Side-chain changes in an antibody Fv designed against a TnsD domain protein

The target was the transposon Tn7 transposition protein TnsD C-terminal domain-containing protein from Gammaproteobacteria.

Target sequence: MHGIKLNLKPKQLNENLKQRIIRLARLGVHRLRISQVCRIGIGSIEQVIASVSGLVEWRKQCHWESKRRCYRVQVQRYRQRCPDALRRDIKADCNAAFFWLYMNDSDWLELALPPPTAARVRR

Starting Fv sequence: VH: EVQLVESGGGLVQPGKSLKLSCEASGFTLSRHDMHWVRQAPGRGLESVAYISIPVGFAKYADAVKGRFTVSRDNAKNLLFLQMNILKSEDTAMYYCARGSDTLLYWGQGTMVTVSS VL: DIQMTQSPSSLPASLGDRVTINCQASQDIGDLLNWYQQKPGKAPKLLIYYADRLKDGVPSRFSGSGSGRDSSFTISSLESEDIGSYYCQQGYSPPYTFGPGTKLEIK

The two are predicted to dock like this:
């Protein structure tokens, strides 16, 4: 008799919970935070996110934009505290932000930095 | 030296398609956000399309959504604008530009005329 | 989309005049406001970025100010080479929209 079609193996992953996971994922909430809020394992959350067309790419873009804003602020605040800082000082004291912006947001970084010093080249 | 050179403009009938190209030199195109901006004769500047890094997410003006597609060929350092179902109001000079939230480098433009 | 307005749309002025162009956004854009000059038959050229930062190589007679929804652009002493159209552009959210432009003419 094949009368029972319900499969309970993805426990707690009813359609309402899946839609909640998707809503949180579209807001850019980290998968660990979604796991805590929804009380669902990270693997299931990743599976739900992967099942929605374009959502992985959307989240990647959102995380990138969040990093850009965070790193730009770090450089801006450093320059406010240290207005005489040279490029090498910013590189040393804001290392992660500097290299991320150099690789991913170089148009902004060039506008935000003080001019390079010529003397460093002649060692 | 950073240079952007657009090509592919011309006279086209309404309802037809045209593909614009922008050749980038002096930089690696895939490392920068890129834009298409147009200007109808005697009118102001209008953003048309924007393509971002890292994933190449595109944003379009409402007037061109569903008809225009921006894309890249990273091996050839080319940016494209595929224009389908052209209308007379698409008649404009089309510029490509490099920059994120500030458009730093502009090409010379290529003229597209959509007329019966 | 963020709507941008500019005033005036056309501005006749005399050499040596102080010229001011205003720009308004439909929402708060902070200081993410840029100014471009376009000479007839040429592509636009960036003059001012982030409301008040002067692009390298741009004469010091050009300046900008503002934050939030309102920004302004000033030429302290108009020169004949300043003829052209001037556009503001918001850098807050794509699509990065432009103002309608201000045509600057010398009387």
């Amino acid at each position: 008799m094949h009368g029972i079609k319900l499969n309970l193996k993805p426990k707690q992953l009813n359609e309402n919970l899946k839609q909640r996971i998707i809503r949180l994922a579209r807001l850019g909430v980290h998968r660990l935070r979604i796991s805590q809020v929804c009380r669902i394992g990270i693997g299931s959350i990743e599976q739900v996110i992967a099942s929605v067309s374009g959502l992985v790419e959307w989240r990647k873009q959102c995380h990138w934009e969040s990093k850009r804003r965070c790193y730009r602020v770090q450089v801006q605040r450093y320059r406010q505290r240290c207005p005489d800082a040279l490029r090498r000082d910013i590189k040393a004291d804001c290392n992660a932000a500097f290299f991320w912006l150099y690789m991913n947001d170089s148009d902004w970084l060039e506008l935000a930095l003080p001019p390079p010093t010529a003397a460093r080249v002649r060692r | 030296e950073v240079q952007l050179v657009e090509s592919g403009g011309g006279l086209v009938q309404p309802g037809k398609s045209l593909k614009l190209s922008c050749e980038a030199s002096g930089f690696t195109l895939s490392r920068h956000d890129m834009h298409w901006v147009r200007q109808a004769p005697g009118r102001g500047l209008e953003s048309v399309a924007y393509i971002s890094i890292p994933v190449g997410f595109a944003k379009y003006a409402d007037a061109v959504k569903g008809r225009f597609t921006v894309s890249r060929d990273n091996a050839k350092n080319l940016l494209f604008l595929q224009m389908n179902i052209l209308k007379s109001e698409d008649t404009a000079m089309y510029y490509c530009a490099r920059g994120s939230d500030t458009l730093l480098y502009w090409g010379q433009g290529t003229m597209v005329t959509v007329s019966s | 989309d963020i709507q941008m307005t500019q005033s005036p749309s056309s501005l006749p002025a005399s050499l040596g005049d102080r010229v001011t162009i205003n720009c308004q956004a439909s929402q708060d854009i902070g200081d993410l406001l840029n100014w471009y000059q376009q000479k007839p038959g040429k592509a636009p050229k960036l003059l001012i970025y982030y409301a008040d930062r002067l692009k390298d190589g741009v004469p010091s007679r050009f300046s900008g100010s503002g934050s939030g929804r309102d920004s302004s652009f000033t030429i302290s002493s108009l020169e004949s080479e300043d003829i052209g159209s001037y556009y503001c552009q918001q850098g807050y959210s794509p699509p990065y929209t432009f103002g309608p432009g201000t045509k600057l003419e010398i009387k």

All structures and binding effects described here were predicted by computation, and none was measured.

1. The first change was H:G99N (H: and L: mark the antibody's heavy and light chains, each numbered sequentially; target residues have no prefix). H:Gly99, in CDR-H3, had only grazed Asp107. The mutant ranked lower than the starting design, which remained the baseline. The asparagine pressed against Asp107, while H:Leu104 lost its contact there and CDR-H2 lost contacts with Lys60 and Gln61, suggesting little room for a side chain.

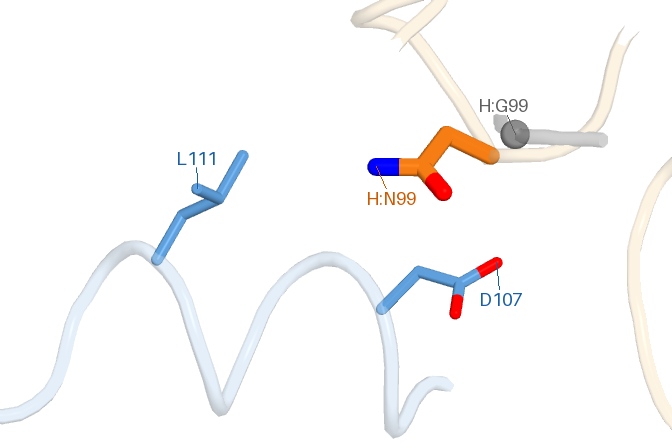
H:G99N beside Asp107 and Leu111, with the old residue gray, the new one orange and the target's residues blue. In every panel, a dashed line is a polar contact in that particular model; a bond that most other predictions lack is treated as absent in the text.

2. L:Y50F removed the hydroxyl from a CDR-L2 tyrosine that lay against Trp108 and hydrogen-bonded to it. Computed binding went up, and this mutant became the baseline. The phenylalanine touched both Trp108 and Leu111. A wholly nonpolar ring probably suited this hydrophobic patch, enough to outweigh the loss of the hydrogen bond and of some CDR-H2 contact with Gln61.

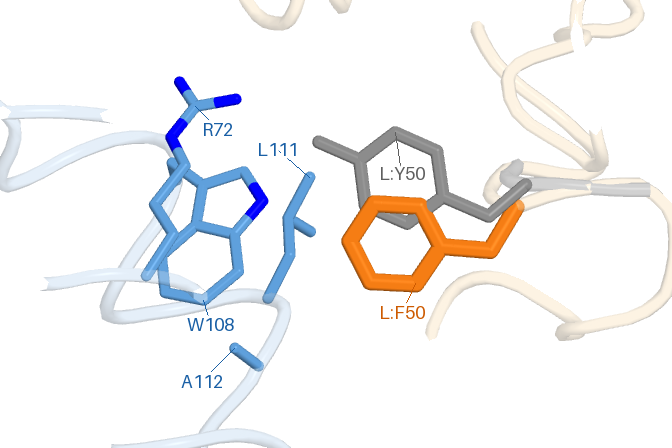
L:Y50F with Arg72, Trp108, Leu111 and Ala112 of the target.

3. H:D101Q neutralized a CDR-H3 aspartate that formed a salt bridge with Arg72. The ranking hardly moved, so the baseline stayed. Glutamine only brushed Arg72 and Trp108, while CDR-H2 gained backbone hydrogen bonds to Gln61. Either the salt bridge was worth little or those gains offset it.

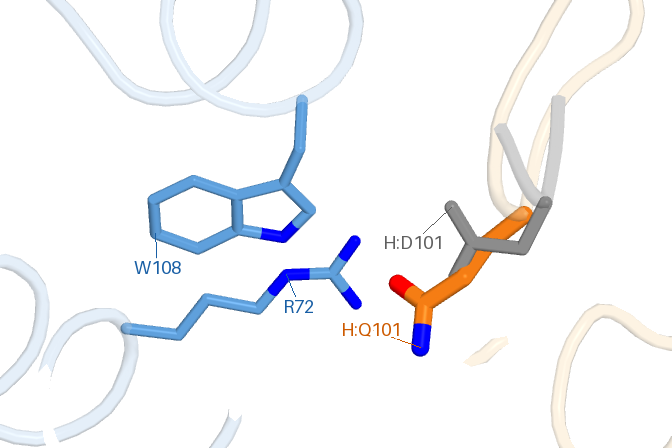
H:D101Q near the target's Arg72 and Trp108.

4. H:F57S removed a CDR-H2 ring that rested on Gln61. Predicted binding was about the same, and the change was not kept. Serine still touched Gln61, and L:Lys55 picked up Leu111, so the ring seemed dispensable in this baseline.

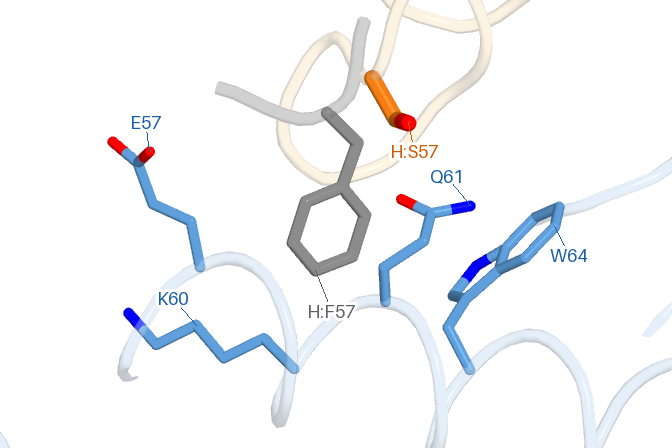
H:F57S with target residues Glu57, Lys60, Gln61 and Trp64.

5. H:H32F and H:V55F came together. H:His32, in CDR-H1, had hydrogen-bonded to Asp107, whereas H:Val55, in CDR-H2, had no lasting contact. This was a better predicted binder, and both changes were carried forward. H:Phe32 leaned on Asp107, and H:Phe55 spread over Glu57, Lys60 and Gln61, with backbone hydrogen bonds linking it and H:Ile53 to Gln61. The larger residue plausibly covered the nonpolar stems of these side chains, but neither change was tested alone.

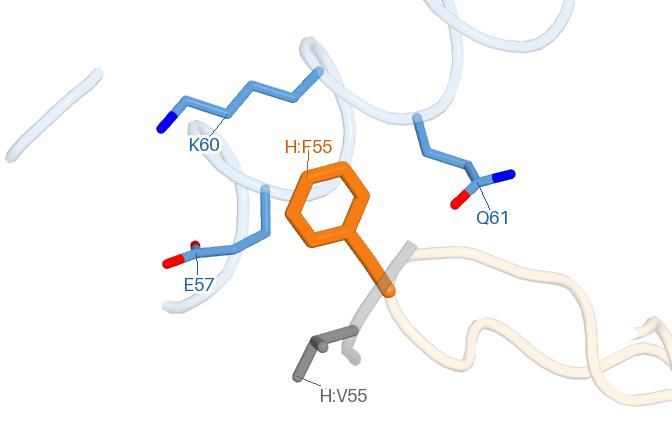
H:V55F beside the target's Glu57, Lys60 and Gln61.

6. H:R31F and H:P54Y replaced a CDR-H1 arginine hydrogen-bonded to the Met103 backbone and a CDR-H2 proline resting on Trp64. Computed binding went down. H:Phe31 found no stable partner. H:Tyr54 reached Lys60, Gln61 and Trp64, but H:Ser52 and H:Ile53 lost their hydrogen bonds to Gln61. The extra packing apparently did not repay the lost polar contacts.

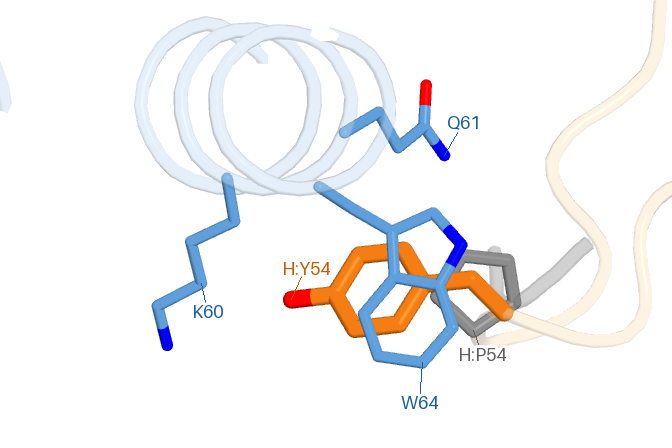
H:P54Y with Lys60, Gln61 and Trp64 of the target.

7. H:T102A shortened a CDR-H3 threonine that sat against Leu111. The mutant ranked about level with the baseline and was set aside. Alanine scarcely reached Leu111, implying that this contact contributed little.

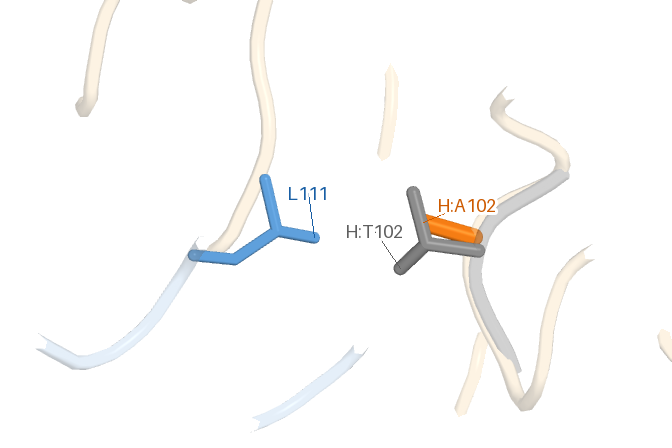
H:T102A next to the target's Leu111.

8. This mutant combined H:F32H, H:F55A, H:T102P and L:R53N. H:Phe32 had touched Asp107, H:Phe55 had covered Glu57, Lys60 and Gln61, H:Thr102 had met Leu111, and L:Arg53 had lain near Arg79. It ranked far lower. In a shifted pose, H:His32 hydrogen-bonded to Asp107 and H:Pro102 still met Leu111, but H:Ala55 and L:Asn53 held nothing, and hydrogen bonds to Gln61 and Met103 disappeared. Losing the H:Phe55 ring was one plausible cause among several.

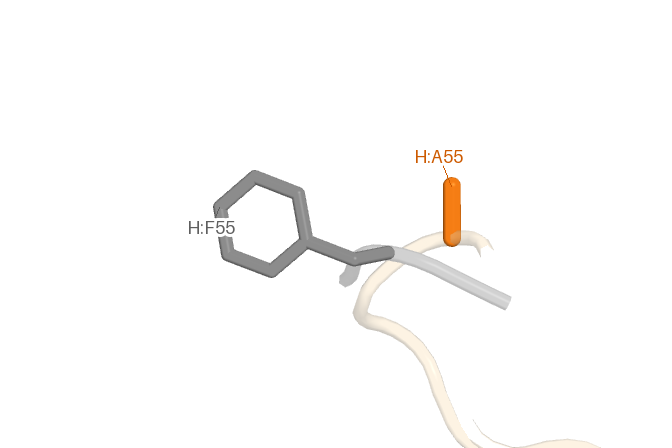
H:F55A, with the old binder laid onto the new pose and no target residue near enough to draw.

9. H:P54D and H:G99E put acids in place of the proline on Trp64 and the glycine at the edge of Asp107. Computed binding fell sharply. No reliable pose emerged, so new contacts could not be read. Repulsion between the glutamate and Asp107, or a charge against the Trp64 ring, may have contributed.

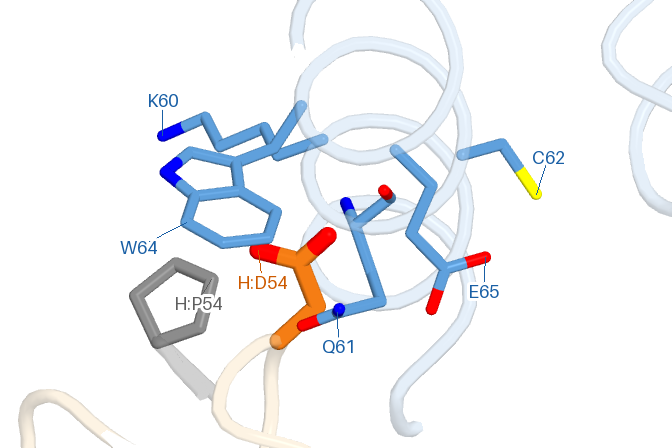
H:P54D laid onto the earlier design's pose, near target residues Lys60, Gln61, Cys62, Trp64 and Glu65.

10. H:I53G, H:F55S, L:F50Y and L:Y92N were made together. H:Ile53 had engaged Gln61 and Trp64, H:Phe55 the patch around Lys60, and L:Phe50 both Trp108 and Ala112; L:Tyr92, in CDR-L3, had no regular partner. The result was a much poorer predicted binder. The pose moved, with H:Ser55 hydrogen-bonding to Gln61 and L:Tyr50 to Trp108, while H:Gly53 and L:Asn92 made no lasting contact. These hydrogen bonds probably could not replace the lost nonpolar packing.

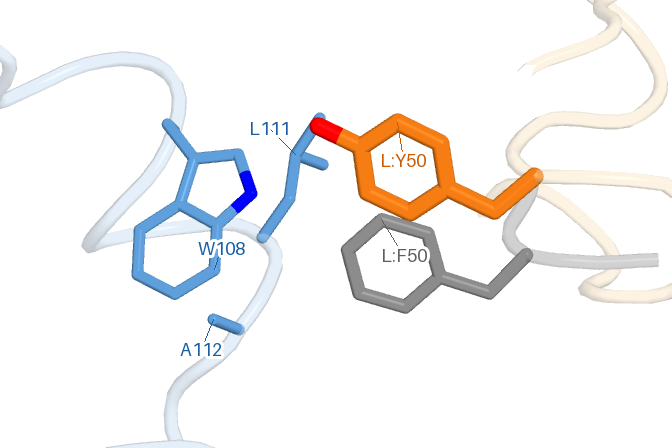
L:F50Y with the target's Trp108, Leu111 and Ala112.

11. H:P54V and H:R98K altered the proline on Trp64 and a CDR-H3 arginine salt-bridged to Asp107. The pair ranked lower. Lysine kept the bridge and valine touched Lys60, Gln61 and Trp64, but H:Asp33 lost its salt bridge to Arg68 and H:Ile53 its backbone bond to Gln61. Proline's rigidity may have helped shape CDR-H2, although the lysine could also have been responsible.

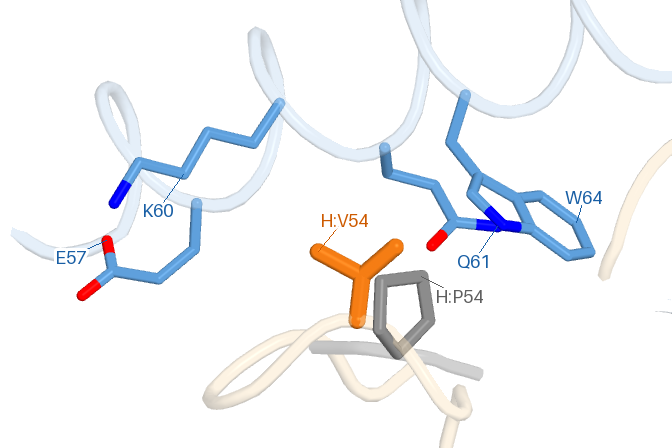
H:P54V among target residues Glu57, Lys60, Gln61 and Trp64.

12. H:I53V trimmed the isoleucine that touched Trp64 and made a backbone hydrogen bond to Gln61. Computed binding held roughly steady, leaving the baseline in place. H:Ser52 lost its bond to Gln61, but valine preserved both of isoleucine's contacts, so the extra carbon appeared unnecessary.

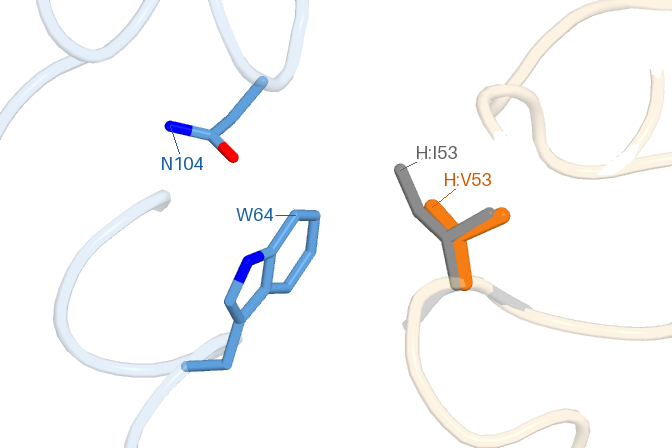
H:I53V beside the target's Trp64 and Asn104.

13. L:R53L removed a positive charge in CDR-L2 that sat close to the likewise positive Arg79. The mutant ranked about the same and was not adopted. Leucine made no persistent contact, and any repulsion it relieved had probably been weak.

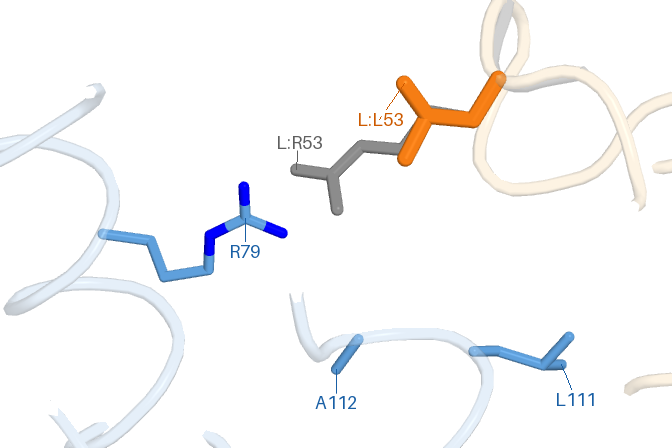
L:R53L with Arg79, Leu111 and Ala112 of the target.

14. H:F57T and H:R98H replaced a ring that now lay across Glu57, Trp58 and Gln61, and the arginine paired with Asp107. Computed binding dropped steeply, and the complex could not be modelled with confidence. Since serine had been tolerated in place of H:Phe57 in an earlier baseline, the likelier cause was histidine, a shorter and mostly uncharged partner for Asp107.

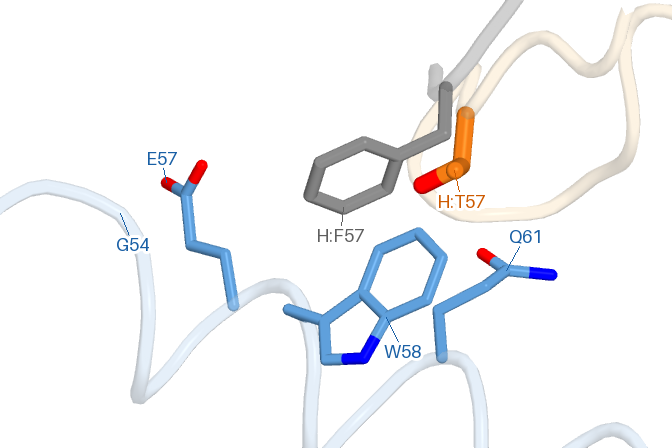
H:F57T near target residues Gly54, Glu57, Trp58 and Gln61.

15. This mutant carried H:P54I, H:F57Y, H:S100K and H:T102P. The old residues had, respectively, touched Trp64, covered the patch around Trp58, hydrogen-bonded to Arg72 and met Leu111. It was a poorer predicted binder. In an altered pose, H:Ile54 kept Trp64, H:Tyr57 held only Glu57, H:Lys100 skimmed Trp64, Glu65 and Arg68, and H:Pro102 moved to Trp108. H:Asp101 took over Arg68 from H:Asp33, but the rearrangement cost hydrogen bonds to Met103 and Gln61, perhaps explaining the decline.

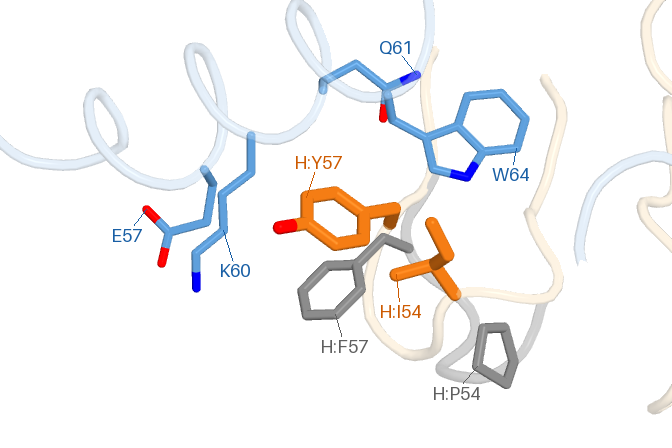
H:F57Y and H:P54I with the target's Glu57, Lys60, Gln61 and Trp64, the old binder laid onto the new pose.

16. H:D33E, H:I53V, H:F55Y and L:P94L came together. H:Asp33, in CDR-H1, had paired with Arg68, H:Ile53 had engaged Gln61 and Trp64, and H:Phe55 had covered Glu57, Lys60 and Gln61; L:Pro94, in CDR-L3, had no stable contact. The mutant ranked higher and became the baseline. The new residues kept the same partners, with H:Glu33 also nearing the like-charged Asp105 and L:Leu94 still unengaged. The contacts did not explain the gain, and H:I53V alone had been neutral.

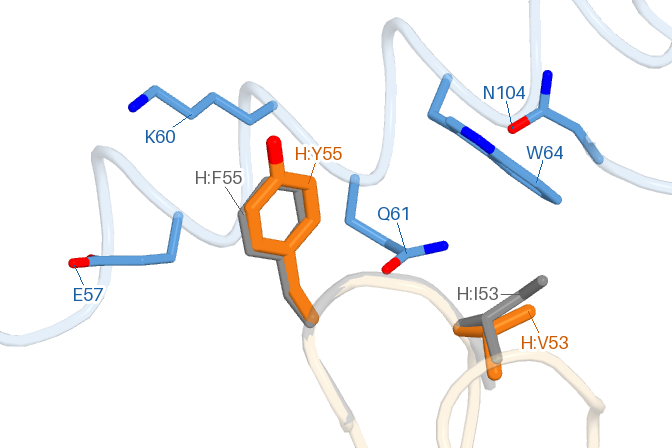
H:F55Y and H:I53V with target residues Glu57, Lys60, Gln61, Trp64 and Asn104.

17. H:S52D and H:V53P changed neighbours that both hydrogen-bonded to Gln61, the valine through the backbone while also touching Trp64. Computed binding went far down. Aspartate still bonded to Gln61 and proline still met Trp64, but the backbone bonds at heavy-chain positions 53 and 55 vanished. Proline lacks an amide hydrogen and restricts loop shape, which could explain this, though the added charge might also have hurt.

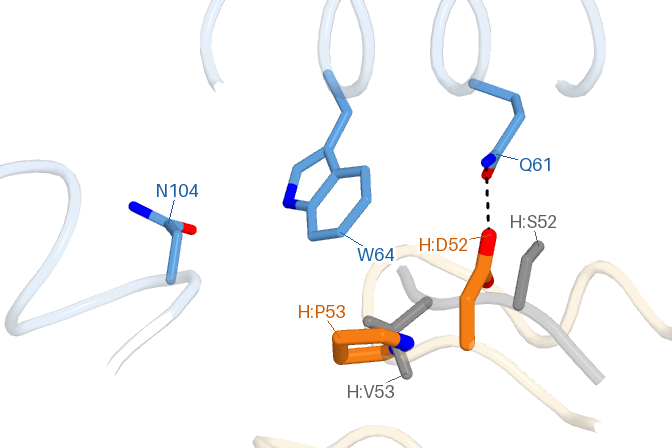
H:V53P and H:S52D beside the target's Gln61, Trp64 and Asn104.

The best design was mutant 16, which ranked far higher than the start and had a confidently predicted interface. It carried H:H32F, H:D33E, H:I53V, H:V55Y, L:Y50F and L:P94L.

Final Fv sequence: VH: EVQLVESGGGLVQPGKSLKLSCEASGFTLSRFEMHWVRQAPGRGLESVAYISVPYGFAKYADAVKGRFTVSRDNAKNLLFLQMNILKSEDTAMYYCARGSDTLLYWGQGTMVTVSS VL: DIQMTQSPSSLPASLGDRVTINCQASQDIGDLLNWYQQKPGKAPKLLIYFADRLKDGVPSRFSGSGSGRDSSFTISSLESEDIGSYYCQQGYSLPYTFGPGTKLEIK

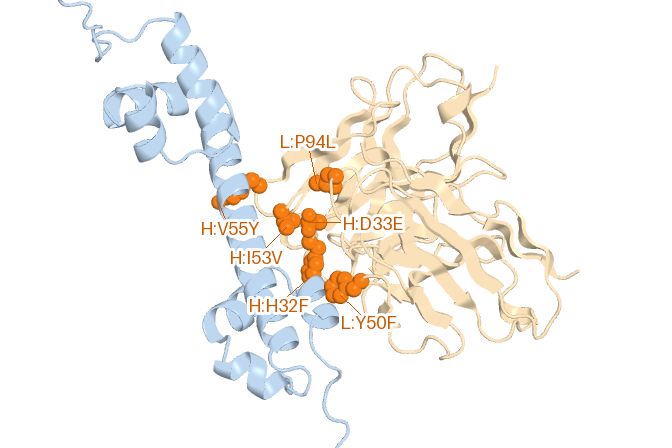
The final complex, with the target pale blue, the binder pale orange and side chains that differ from the start as orange spheres.

The predictions favored a binder that gripped two helical patches. Along Glu57 to Trp64, they favored an aromatic residue at heavy-chain position 55, valine or isoleucine at 53, and retention of H:Ser52 and H:Pro54 in a loop hydrogen-bonded to Gln61. Along Asp107 to Ala112, they favored H:Arg98 as a positive partner for Asp107, tiny H:Gly99 beside it, and nonpolar L:Phe50 against Trp108 and Leu111, the only gain traced to a single change. CDR-H1 linked the patches, with H:Arg31 at Met103, H:Phe32 at Asp107 and an acid facing Arg68.

Single changes at H:Phe57, H:Asp101, H:Thr102 and L:Arg53 made little predicted difference. The predictions argued against enlarging H:Gly99 and, on the weaker evidence of combined changes, against replacing H:Pro54 or H:Arg98, shrinking heavy-chain position 55, or putting glycine or proline at heavy-chain position 53.